Biochemist: The target is the iron-sulfur cluster assembly accessory protein from a Chloroflexota bacterium: MPLIFTERARAALKRLLDETEHEPGQVIRMRSDVHGHYHLVLGARQEDDQAVEHEGEVVLVIKASVGAHLAEHLRGAELDILETAEGPVLDVPKVQEGR
The starting binder is an antibody Fv: VH: QVQLVQSGAEVKKPGSSVKVSCKASGGNFSRSSIGWVRQAPGQGLEWVGSVLPIYGTTNYARKFQGRVTITADKSSNIAYMELTSLRFEDTAVYYCAREESPGPYLSGIGDDYDMEVWGQGTTVTVSS VL: QSALTQPPSASGSPGQSVTISCTGTYNDVIKYGDVSWYQQHAGKVPKLMIFEDSRRPSGVPDRFSGSKSGNTASLTVSGLQAEDEADYYCSSYAYSLGSLVFGGGTKLTVL

Modelled complex:
Amino acid sequence: MPLIFTERARAALKRLLDETEHEPGQVIRMRSDVHGHYHLVLGARQEDDQAVEHEGEVVLVIKASVGAHLAEHLRGAELDILETAEGPVLDVPKVQEGR
Amino acid sequence: QVQLVQSGAEVKKPGSSVKVSCKASGGNFSRSSIGWVRQAPGQGLEWVGSVLPIYGTTNYARKFQGRVTITADKSSNIAYMELTSLRFEDTAVYYCAREESPGPYLSGIGDDYDMEVWGQGTTVTVSS
Amino acid sequence: QSALTQPPSASGSPGQSVTISCTGTYNDVIKYGDVSWYQQHAGKVPKLMIFEDSRRPSGVPDRFSGSKSGNTASLTVSGLQAEDEADYYCSSYAYSLGSLVFGGGTKLTVL
């Protein structure tokens, strides 16, 4: 049940990672906050993470259970990245309550 | 640094609606989710729902689905919770709480978690 | 009924360790969720003590620790102090339900 990103999103994640100073082994991590909303942060890959690759390089990781849940809500649709005045952000469709 | 100030106490009749505001100062309003939690007199905490202002996406507790609307106004840094068809059991203190992301970094990349900040609470009393 | 079960009370003497449990009633809400713990002193607003099962926000002393095994999460308060007397709530964002849930709370008394 992997979460699927658009080609544009994977490329955007690669650019974000390259443009951001980070330690070796750090990648973009998709974090869920205490209210169930998603954020992009720097972090290390964990043992059970889903990895998202762009041209053979890991550009994002997410806890497998979180990724599977979100992929179910997207119903197989690809997750995109929007460019905004505040920088790149996840294009997360509105989550239906109770799913 | 980060502060949440809620609107004042309200007394409402059954069947009416209430709209509680939560004004945030400090931090990054757009990238910080705001949750709403209530506590009836002598009872525990109960989650109502949340919003992430940058996307306008919401999560609502199933119990409140159809009666609650949570919104955020990025231009004023105010979040709102509206609860309709009020019942006596909706009498509670309603809190907003905000998770704060670290720093002013435009990328939003960071592993820090500063603190969750809570508003002072808004007492809503439903009585006839 | 709450999807998260906590004992209604717990107690300990100063300097002891106390563990408060939080068990998922349905749908593996603890096992596959992210667990948080909140402290609430009487008449005060709640304060987040633990998030993501075991992480502490800045400013929370390390004598507060969280752990998770299967569908049970635990908050351990070591070196118990008088100011630790409060109500403690677990919560989990249950991805399978798309919802945040709170436990019923545990009143911790310092003897």
């Amino acid at each position: 049940m992997p979460l699927i990103f658009t080609e544009r999103a994977r490329a955007a994640l690669k650019r974000l990672l390259d443009e951001t100073e980070h330690e070796p082994g750090q990648v973009i991590r998709m974090r869920s906050d205490v209210h169930g909303h998603y954020h992009l942060v720097l972090g290390a890959r964990q043992e059970d993470d889903q990895a998202v690759e762009h041209e053979g390089e890991v550009v994002l990781v997410i806890k497998a259970s979180v990724g599977a849940h979100l992929a179910e809500h997207l119903r197989g649709a690809e997750l995109d990245i929007l460019e905004t005045a505040e920088g790149p952000v996840l294009d997360v469709p509105k989550v239906q309550e109770g799913r | 640094q980060v502060q949440l100030v809620q609107s004042g106490a309200e007394v409402k009749k059954p069947g009416s609606s209430v709209k509680v505001s939560c004004k945030a100062s400090g931090g990054n309003f757009s990238r910080s989710s705001i949750g709403w939690v209530r506590q009836a007199p002598g009872q525990g905490l109960e989650w109502v729902g949340s919003v992430l202002p940058i996307y306008g996406t919401t999560n609502y507790a199933r119990k409140f689905q159809g009666r609650v609307t949570i919104t955020a106004d990025k231009s004023s840094n105010i979040a709102y919770m509206e609860l309709t068809s009020l019942r006596f059991e909706d009498t509670a203190v309603y809190y907003c709480a905000r998770e704060e992301s670290p720093g002013p970094y435009l990328s939003g990349i960071g592993d820090d978690y500063d603190m969750e900040v809570w508003g002072q609470g808004t007492t809503v009393t439903v009585s006839s | 009924q709450s999807a998260l079960t906590q004992p209604p009370s717990a107690s300990g003497s100063p300097g002891q360790s106390v563990t408060i449990s939080c068990t998922g009633t349905y749908n593996d809400v603890i096992k596959y969720g992210d667990v948080s713990w909140y402290q609430q002193h009487a008449g005060k607003v709640p304060k987040l003590m633990i998030f993501e099962d075991s992480r502490r926000p800045s400013g929370v002393p390390d004598r507060f620790s969280g752990s998770k095994s299967g569908n049970t999460a635990s908050l351990t308060v070591s070196g118990l102090q008088a100011e630790d007397e409060a109500d403690y709530y677990c919560s989990s964002y249950a991805y399978s339900l798309g919802s945040l849930v709170f436990g019923g709370g545990t009143k911790l008394t310092v003897l």
Where does it sit?

Structural biologist: Around the target's H35 loop and neighbouring strands, reaching R31, K63, H69 and a hydrophobic patch near L16. Antibody residues carry H: or L: and are numbered sequentially along each chain; unprefixed residues are the target's. All structures and binding effects here are computed, not measured.

Biochemist: Are H:G108V, H:I109L, L:Y93G and L:G98N together expected to increase affinity?

Structural biologist: Yes, an increase is expected, and this becomes the working design. In CDR-H3, H:V108 reaches L16, while H:L109 stays on the hydrophobic patch, trading I28 for L40. In CDR-L3, L:G93 gives up the tyrosine's contacts with H35 and G36, but H:W47 and L:L100 now meet H35. L:N98 only grazes V95. Better nonpolar packing may contribute, though no mutation is isolated.

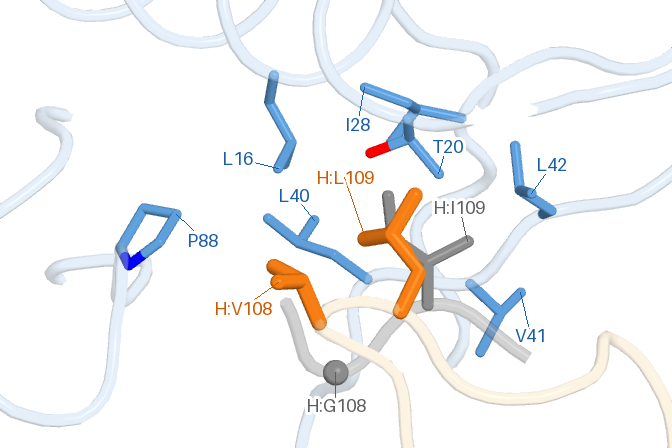
H:I109L and H:G108V near L16, T20, L40 and L42, with old side chains gray, new ones orange and target residues blue. These views use one predicted model apiece and draw its polar contacts as dashes; a bond that most other predictions lack is treated as absent in the text.

Biochemist: Could H:G35T boost predicted binding?

Structural biologist: No, it is predicted to reduce binding greatly. This CDR-H1 glycine's backbone hydrogen-bonds to the target's H35. Threonine loses that bond, the pose shifts, and H:W47 leaves H35. There is probably no room for a branched side chain.

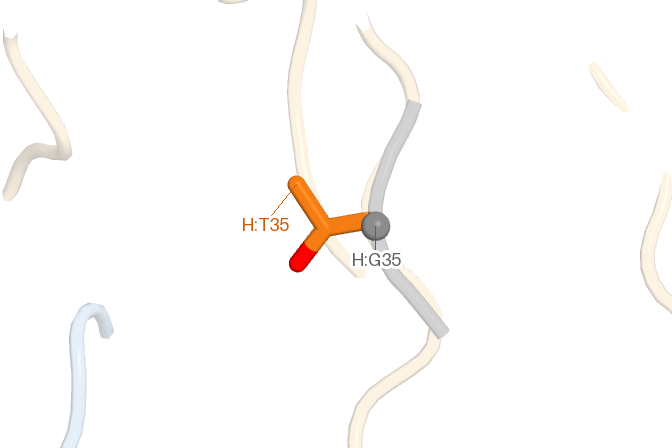
H:G35T, with the old binder laid onto the new pose and no target residue close enough to draw.

Biochemist: Are H:R98T and L:R55Q likely to be harmful?

Structural biologist: Yes, they are predicted to be very harmful, leaving no reliable pose. H:R98 only brushes H35, and L:R55 sits near the like-charged R29, so the contacts don't explain it. The arginine at CDR-H3's base may support that loop.

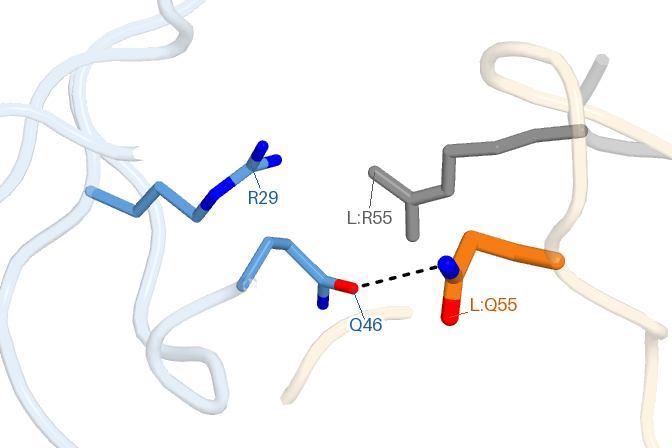
L:R55Q beside R29 and Q46.

Biochemist: Does H:Y113S make this a weaker binder?

Structural biologist: Not weaker; stronger, in the prediction, so it is kept. The CDR-H3 tyrosine has no stable contact, and serine just grazes R31. However, L:F51 now rests against R31, and L:Y95 against H73 and P93. Removing bulk may let the light chain settle closer.

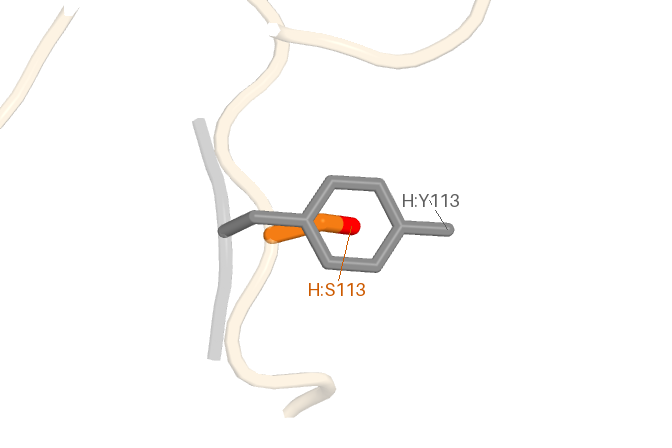
H:Y113S, with no target residue close enough to draw.

Biochemist: Is binding lost with H:D112Q, H:S113T, H:E116I and L:Y32R?

Structural biologist: Yes, predicted binding declines sharply. In CDR-H3, H:D112 forms salt bridges with R29 and R31; neutral glutamine hydrogen-bonds only to R31. H:I116 swaps a hydrogen bond to H35 for contact with V34, and H:T113 makes no lasting contact. L:R32 leaves H69 to pair with E72. Losing acids near the target's arginines is a plausible cause, but the four effects are inseparable.

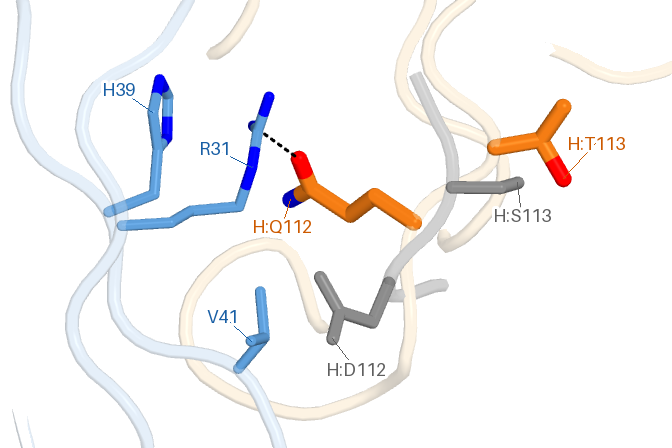
H:D112Q and H:S113T near R31, H39 and V41, with the old binder laid onto the new pose.

Biochemist: Should we expect higher affinity from H:S30I with L:N98K?

Structural biologist: No; a large decrease is expected. In CDR-L3, L:N98 lies against K94 and V95, hydrogen-bonding to V95's backbone. Lysine loses all this, perhaps repelled by K94, and the pose shifts. H:I30 also loses serine's faint contact with E86, so either could contribute.

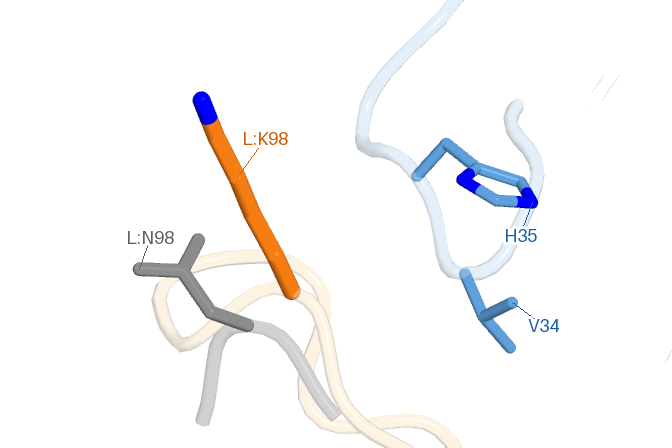
L:N98K near V34 and H35, with the old binder laid onto the new pose.

Biochemist: Could H:D114G improve binding in the models?

Structural biologist: No, it is expected to reduce binding. Glycine removes a CDR-H3 salt bridge to R31, and H:S33 loses its hydrogen bonds to H35. This single mutation suggests that the acid matters, although added loop flexibility could also cost something.

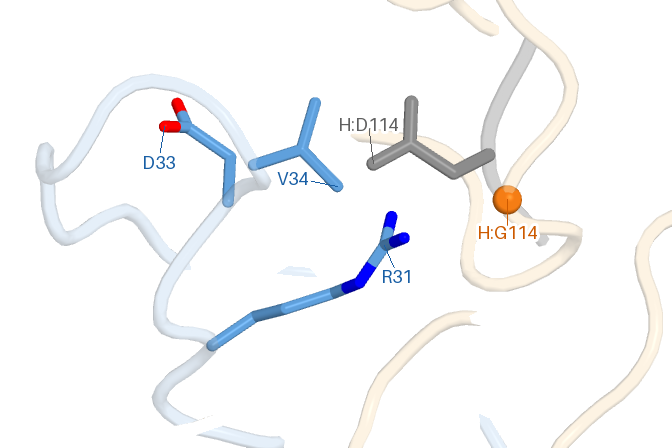
H:D114G near R31, D33 and V34.

Biochemist: Are H:Y55T and H:S107R likely to hurt?

Structural biologist: No, they are predicted to be beneficial, and both join the working design. In CDR-H2, threonine keeps tyrosine's contact with V89. H:R107, replacing a serine without stable contacts, lies against V41 and pairs backbones with L42. That may outweigh its positive charge near R31 and the loss of H:D112's bridge to R31, but neither mutation is tried alone.

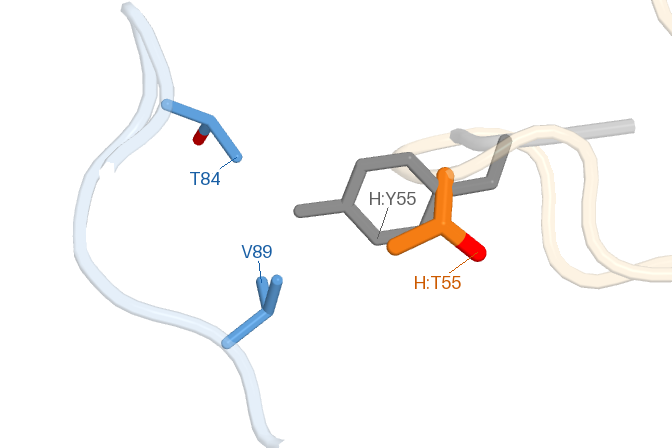
H:Y55T beside T84 and V89.

Biochemist: I wonder whether H:L52F with L:D34H makes a weaker binder.

Structural biologist: Yes, a weaker binder is predicted. In CDR-H2, phenylalanine touches H37 and H39 just as leucine does. In CDR-L1, histidine gives up aspartate's salt bridge with K63, and elsewhere H:K74 loses its bridge to E86. Lost charge pairing seems a reasonable explanation, though the larger ring could share the blame.

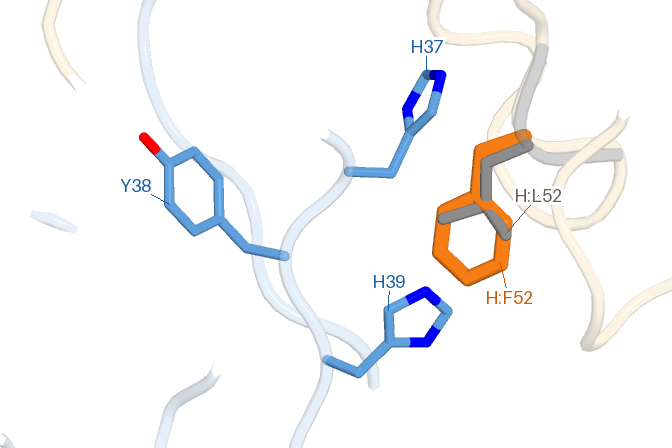
H:L52F beside H37, Y38 and H39.

Biochemist: Is binding lost with H:S33H?

Structural biologist: Yes, predicted binding declines steeply, leaving no dependable pose. This CDR-H1 serine hydrogen-bonds to D33 and H35 and touches H37. Histidine is polar too, but probably too large for that network.

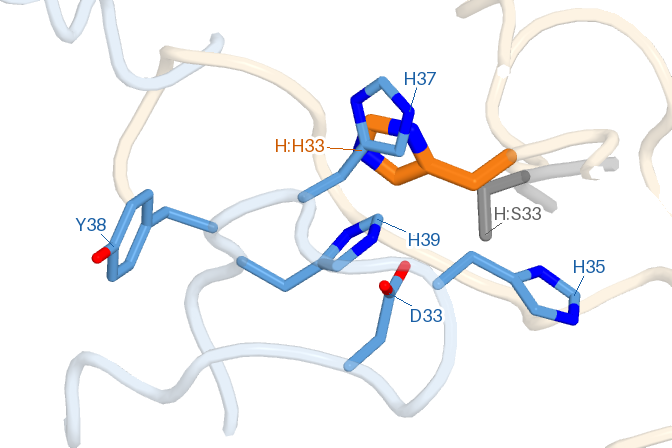
H:S33H laid onto the earlier pose, near D33, H35 and H37.

Biochemist: Are H:I54T and H:T57L expected to raise affinity?

Structural biologist: No; a large drop is expected. In CDR-H2, H:I54 sits against E86 and V89, which the smaller, more polar threonine hardly reaches. H:57 only skims H37 with either residue. Lost packing may matter, as may the vanished hydrogen bond from H:R31 to P88's backbone.

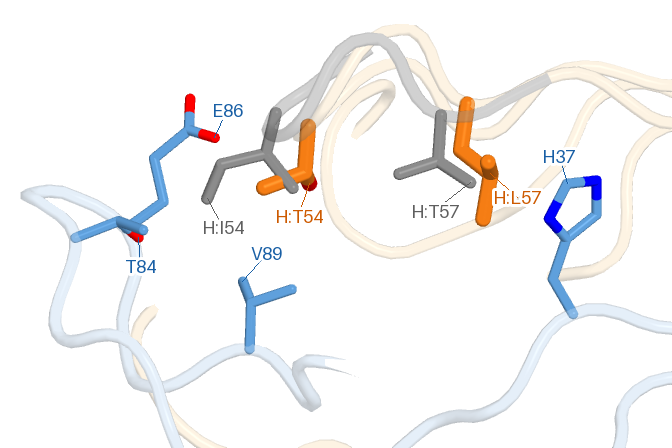
H:I54T and H:T57L near H37, T84, E86 and V89.

Biochemist: Could H:G35N, H:R98K, L:Y32F and L:E52P boost predicted binding?

Structural biologist: No, they are predicted to reduce it drastically, and no trustworthy pose emerges. The original residues provide a backbone hydrogen bond to H35, a light touch on H35, packing against H69 and a salt bridge with R31, respectively. Crowding at H:35 would fit the threonine result, but any of the four could be responsible.

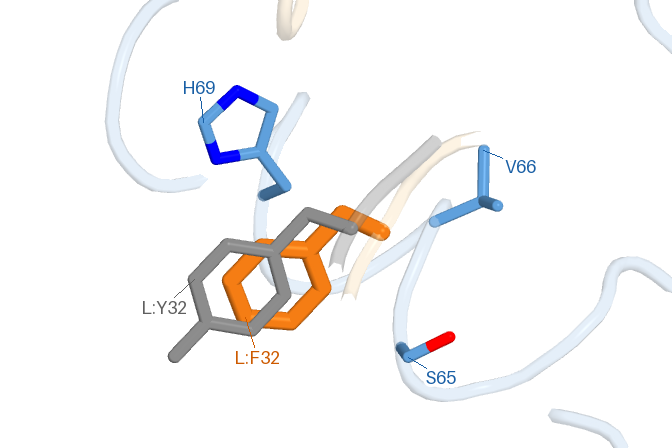
L:Y32F laid onto the earlier pose, near S65, V66 and H69.

Biochemist: Is H:S50M likely to be harmful?

Structural biologist: Yes, it is expected to be very harmful. This CDR-H2 serine hydrogen-bonds to H37 and to H35's backbone. Methionine merely rests on H37, and H:W47 loses H35. The position seems to need a small hydroxyl-bearing side chain.

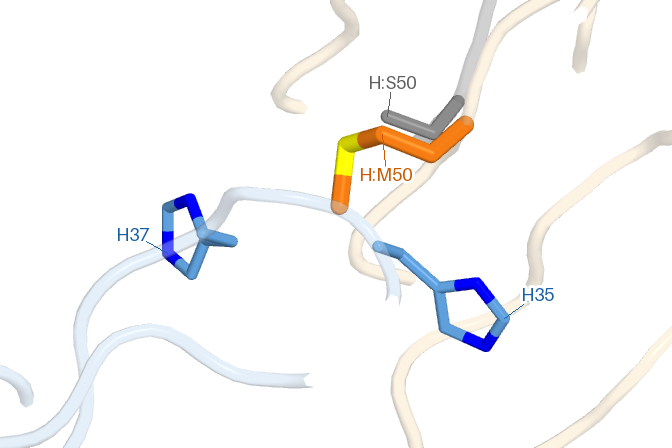
H:S50M beside H35 and H37.

Biochemist: Would H:S33V with L:Y32F weaken the binder?

Structural biologist: Yes, it is predicted to be much weaker. Valine touches D33 and H37 but loses serine's hydrogen bonds. L:F32 keeps H69 and adds S65. That points toward H:33, consistent with the histidine result, without clearing the phenylalanine.

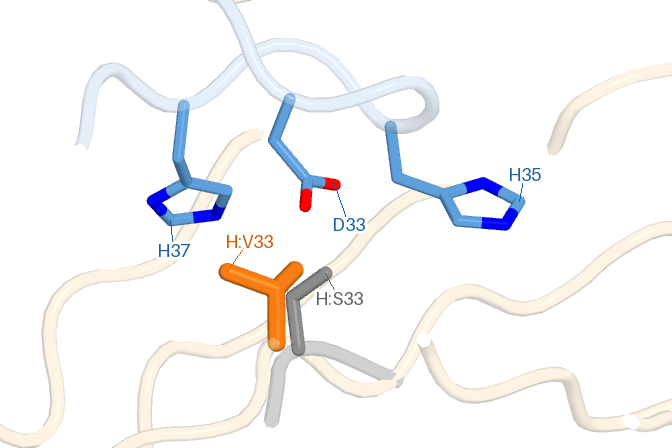
H:S33V among D33, H35 and H37.

Biochemist: Is binding lost with H:G103S?

Structural biologist: No, a gain is predicted, and the mutation is carried forward. Neither residue makes a steady target contact, yet H:D112 regains its salt bridge with R31 and its backbone hydrogen bond with L42. Serine may restrict CDR-H3 to a more suitable shape.

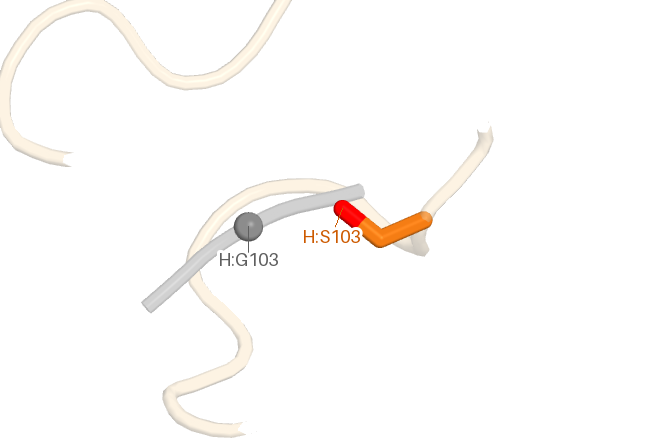
H:G103S, with the old binder laid onto the new pose and no target residue close enough to draw.

Biochemist: Is H:S50I expected to increase affinity?

Structural biologist: No; a large decrease is expected. Isoleucine contacts H35 and H37 but cannot replace serine's hydrogen bonds, and H:S33 loses its backbone bond to H35. As with methionine, nonpolar bulk appears a poor substitute.

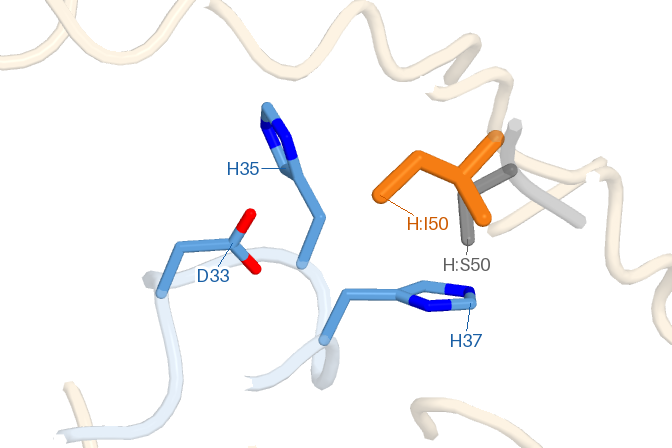
H:S50I near D33, H35 and H37.

Biochemist: Could H:S50I combined with L:Y95D boost predicted binding?

Structural biologist: No, the pair is predicted to reduce binding greatly. Isoleucine again forfeits the hydrogen bonds. In CDR-L3, L:Y95 nestles among L70, H73, L74 and residues V92 to V95; aspartate abandons that largely nonpolar surface, only grazing E97, and the pose shifts. Since H:S50I alone is already very damaging in the predictions, aspartate's own cost is uncertain.

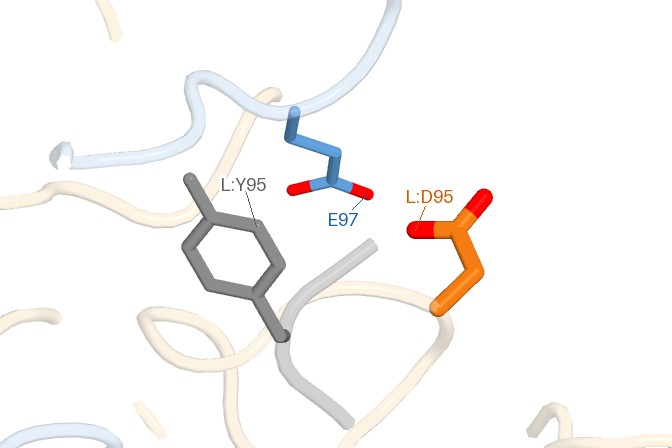
L:Y95D near E97, with the old binder laid onto the new pose.

Biochemist: Which design is best overall?

Structural biologist: The one carrying H:Y55T, H:G103S, H:S107R, H:G108V, H:I109L, H:Y113S, L:Y93G and L:G98N. It is predicted to bind far better than the start, with a confidently modelled interface. Its sequence is: VH: QVQLVQSGAEVKKPGSSVKVSCKASGGNFSRSSIGWVRQAPGQGLEWVGSVLPITGTTNYARKFQGRVTITADKSSNIAYMELTSLRFEDTAVYYCAREESPSPYLRVLGDDSDMEVWGQGTTVTVSS VL: QSALTQPPSASGSPGQSVTISCTGTYNDVIKYGDVSWYQQHAGKVPKLMIFEDSRRPSGVPDRFSGSKSGNTASLTVSGLQAEDEADYYCSSGAYSLNSLVFGGGTKLTVL

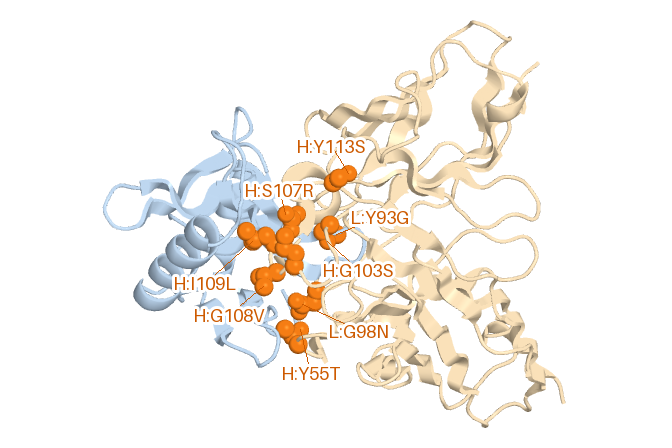
The final complex, with the target pale blue, the binder pale orange and side chains that differ from the start as orange spheres.

Biochemist: What does this target want from a binder?

Structural biologist: The predictions favor small residues around the H35 loop: glycine at H:35 and hydrogen-bonding serines at H:33 and H:50. Every larger replacement tried there fares much worse.

They also favor acids facing the target's positive charges, with H:D112, H:D114 and L:E52 at the R29 and R31 pair, and L:D34 at K63. Only H:D114 is tested alone.

Nonpolar surfaces are matched by H:V108 and H:L109 at the L16 patch, H:I54 at V89, and aromatic L:Y95 between the H73 helix and the P93 loop, with neutral L:N98 bonding to V95's backbone. That evidence comes from combined mutations.

Residues with little direct contact count too: serine is favored over glycine at H:103 and over tyrosine at H:113. The models argue against crowding the H35 loop, trading its hydrogen bonds for hydrophobic contact, or removing the acids that face R31.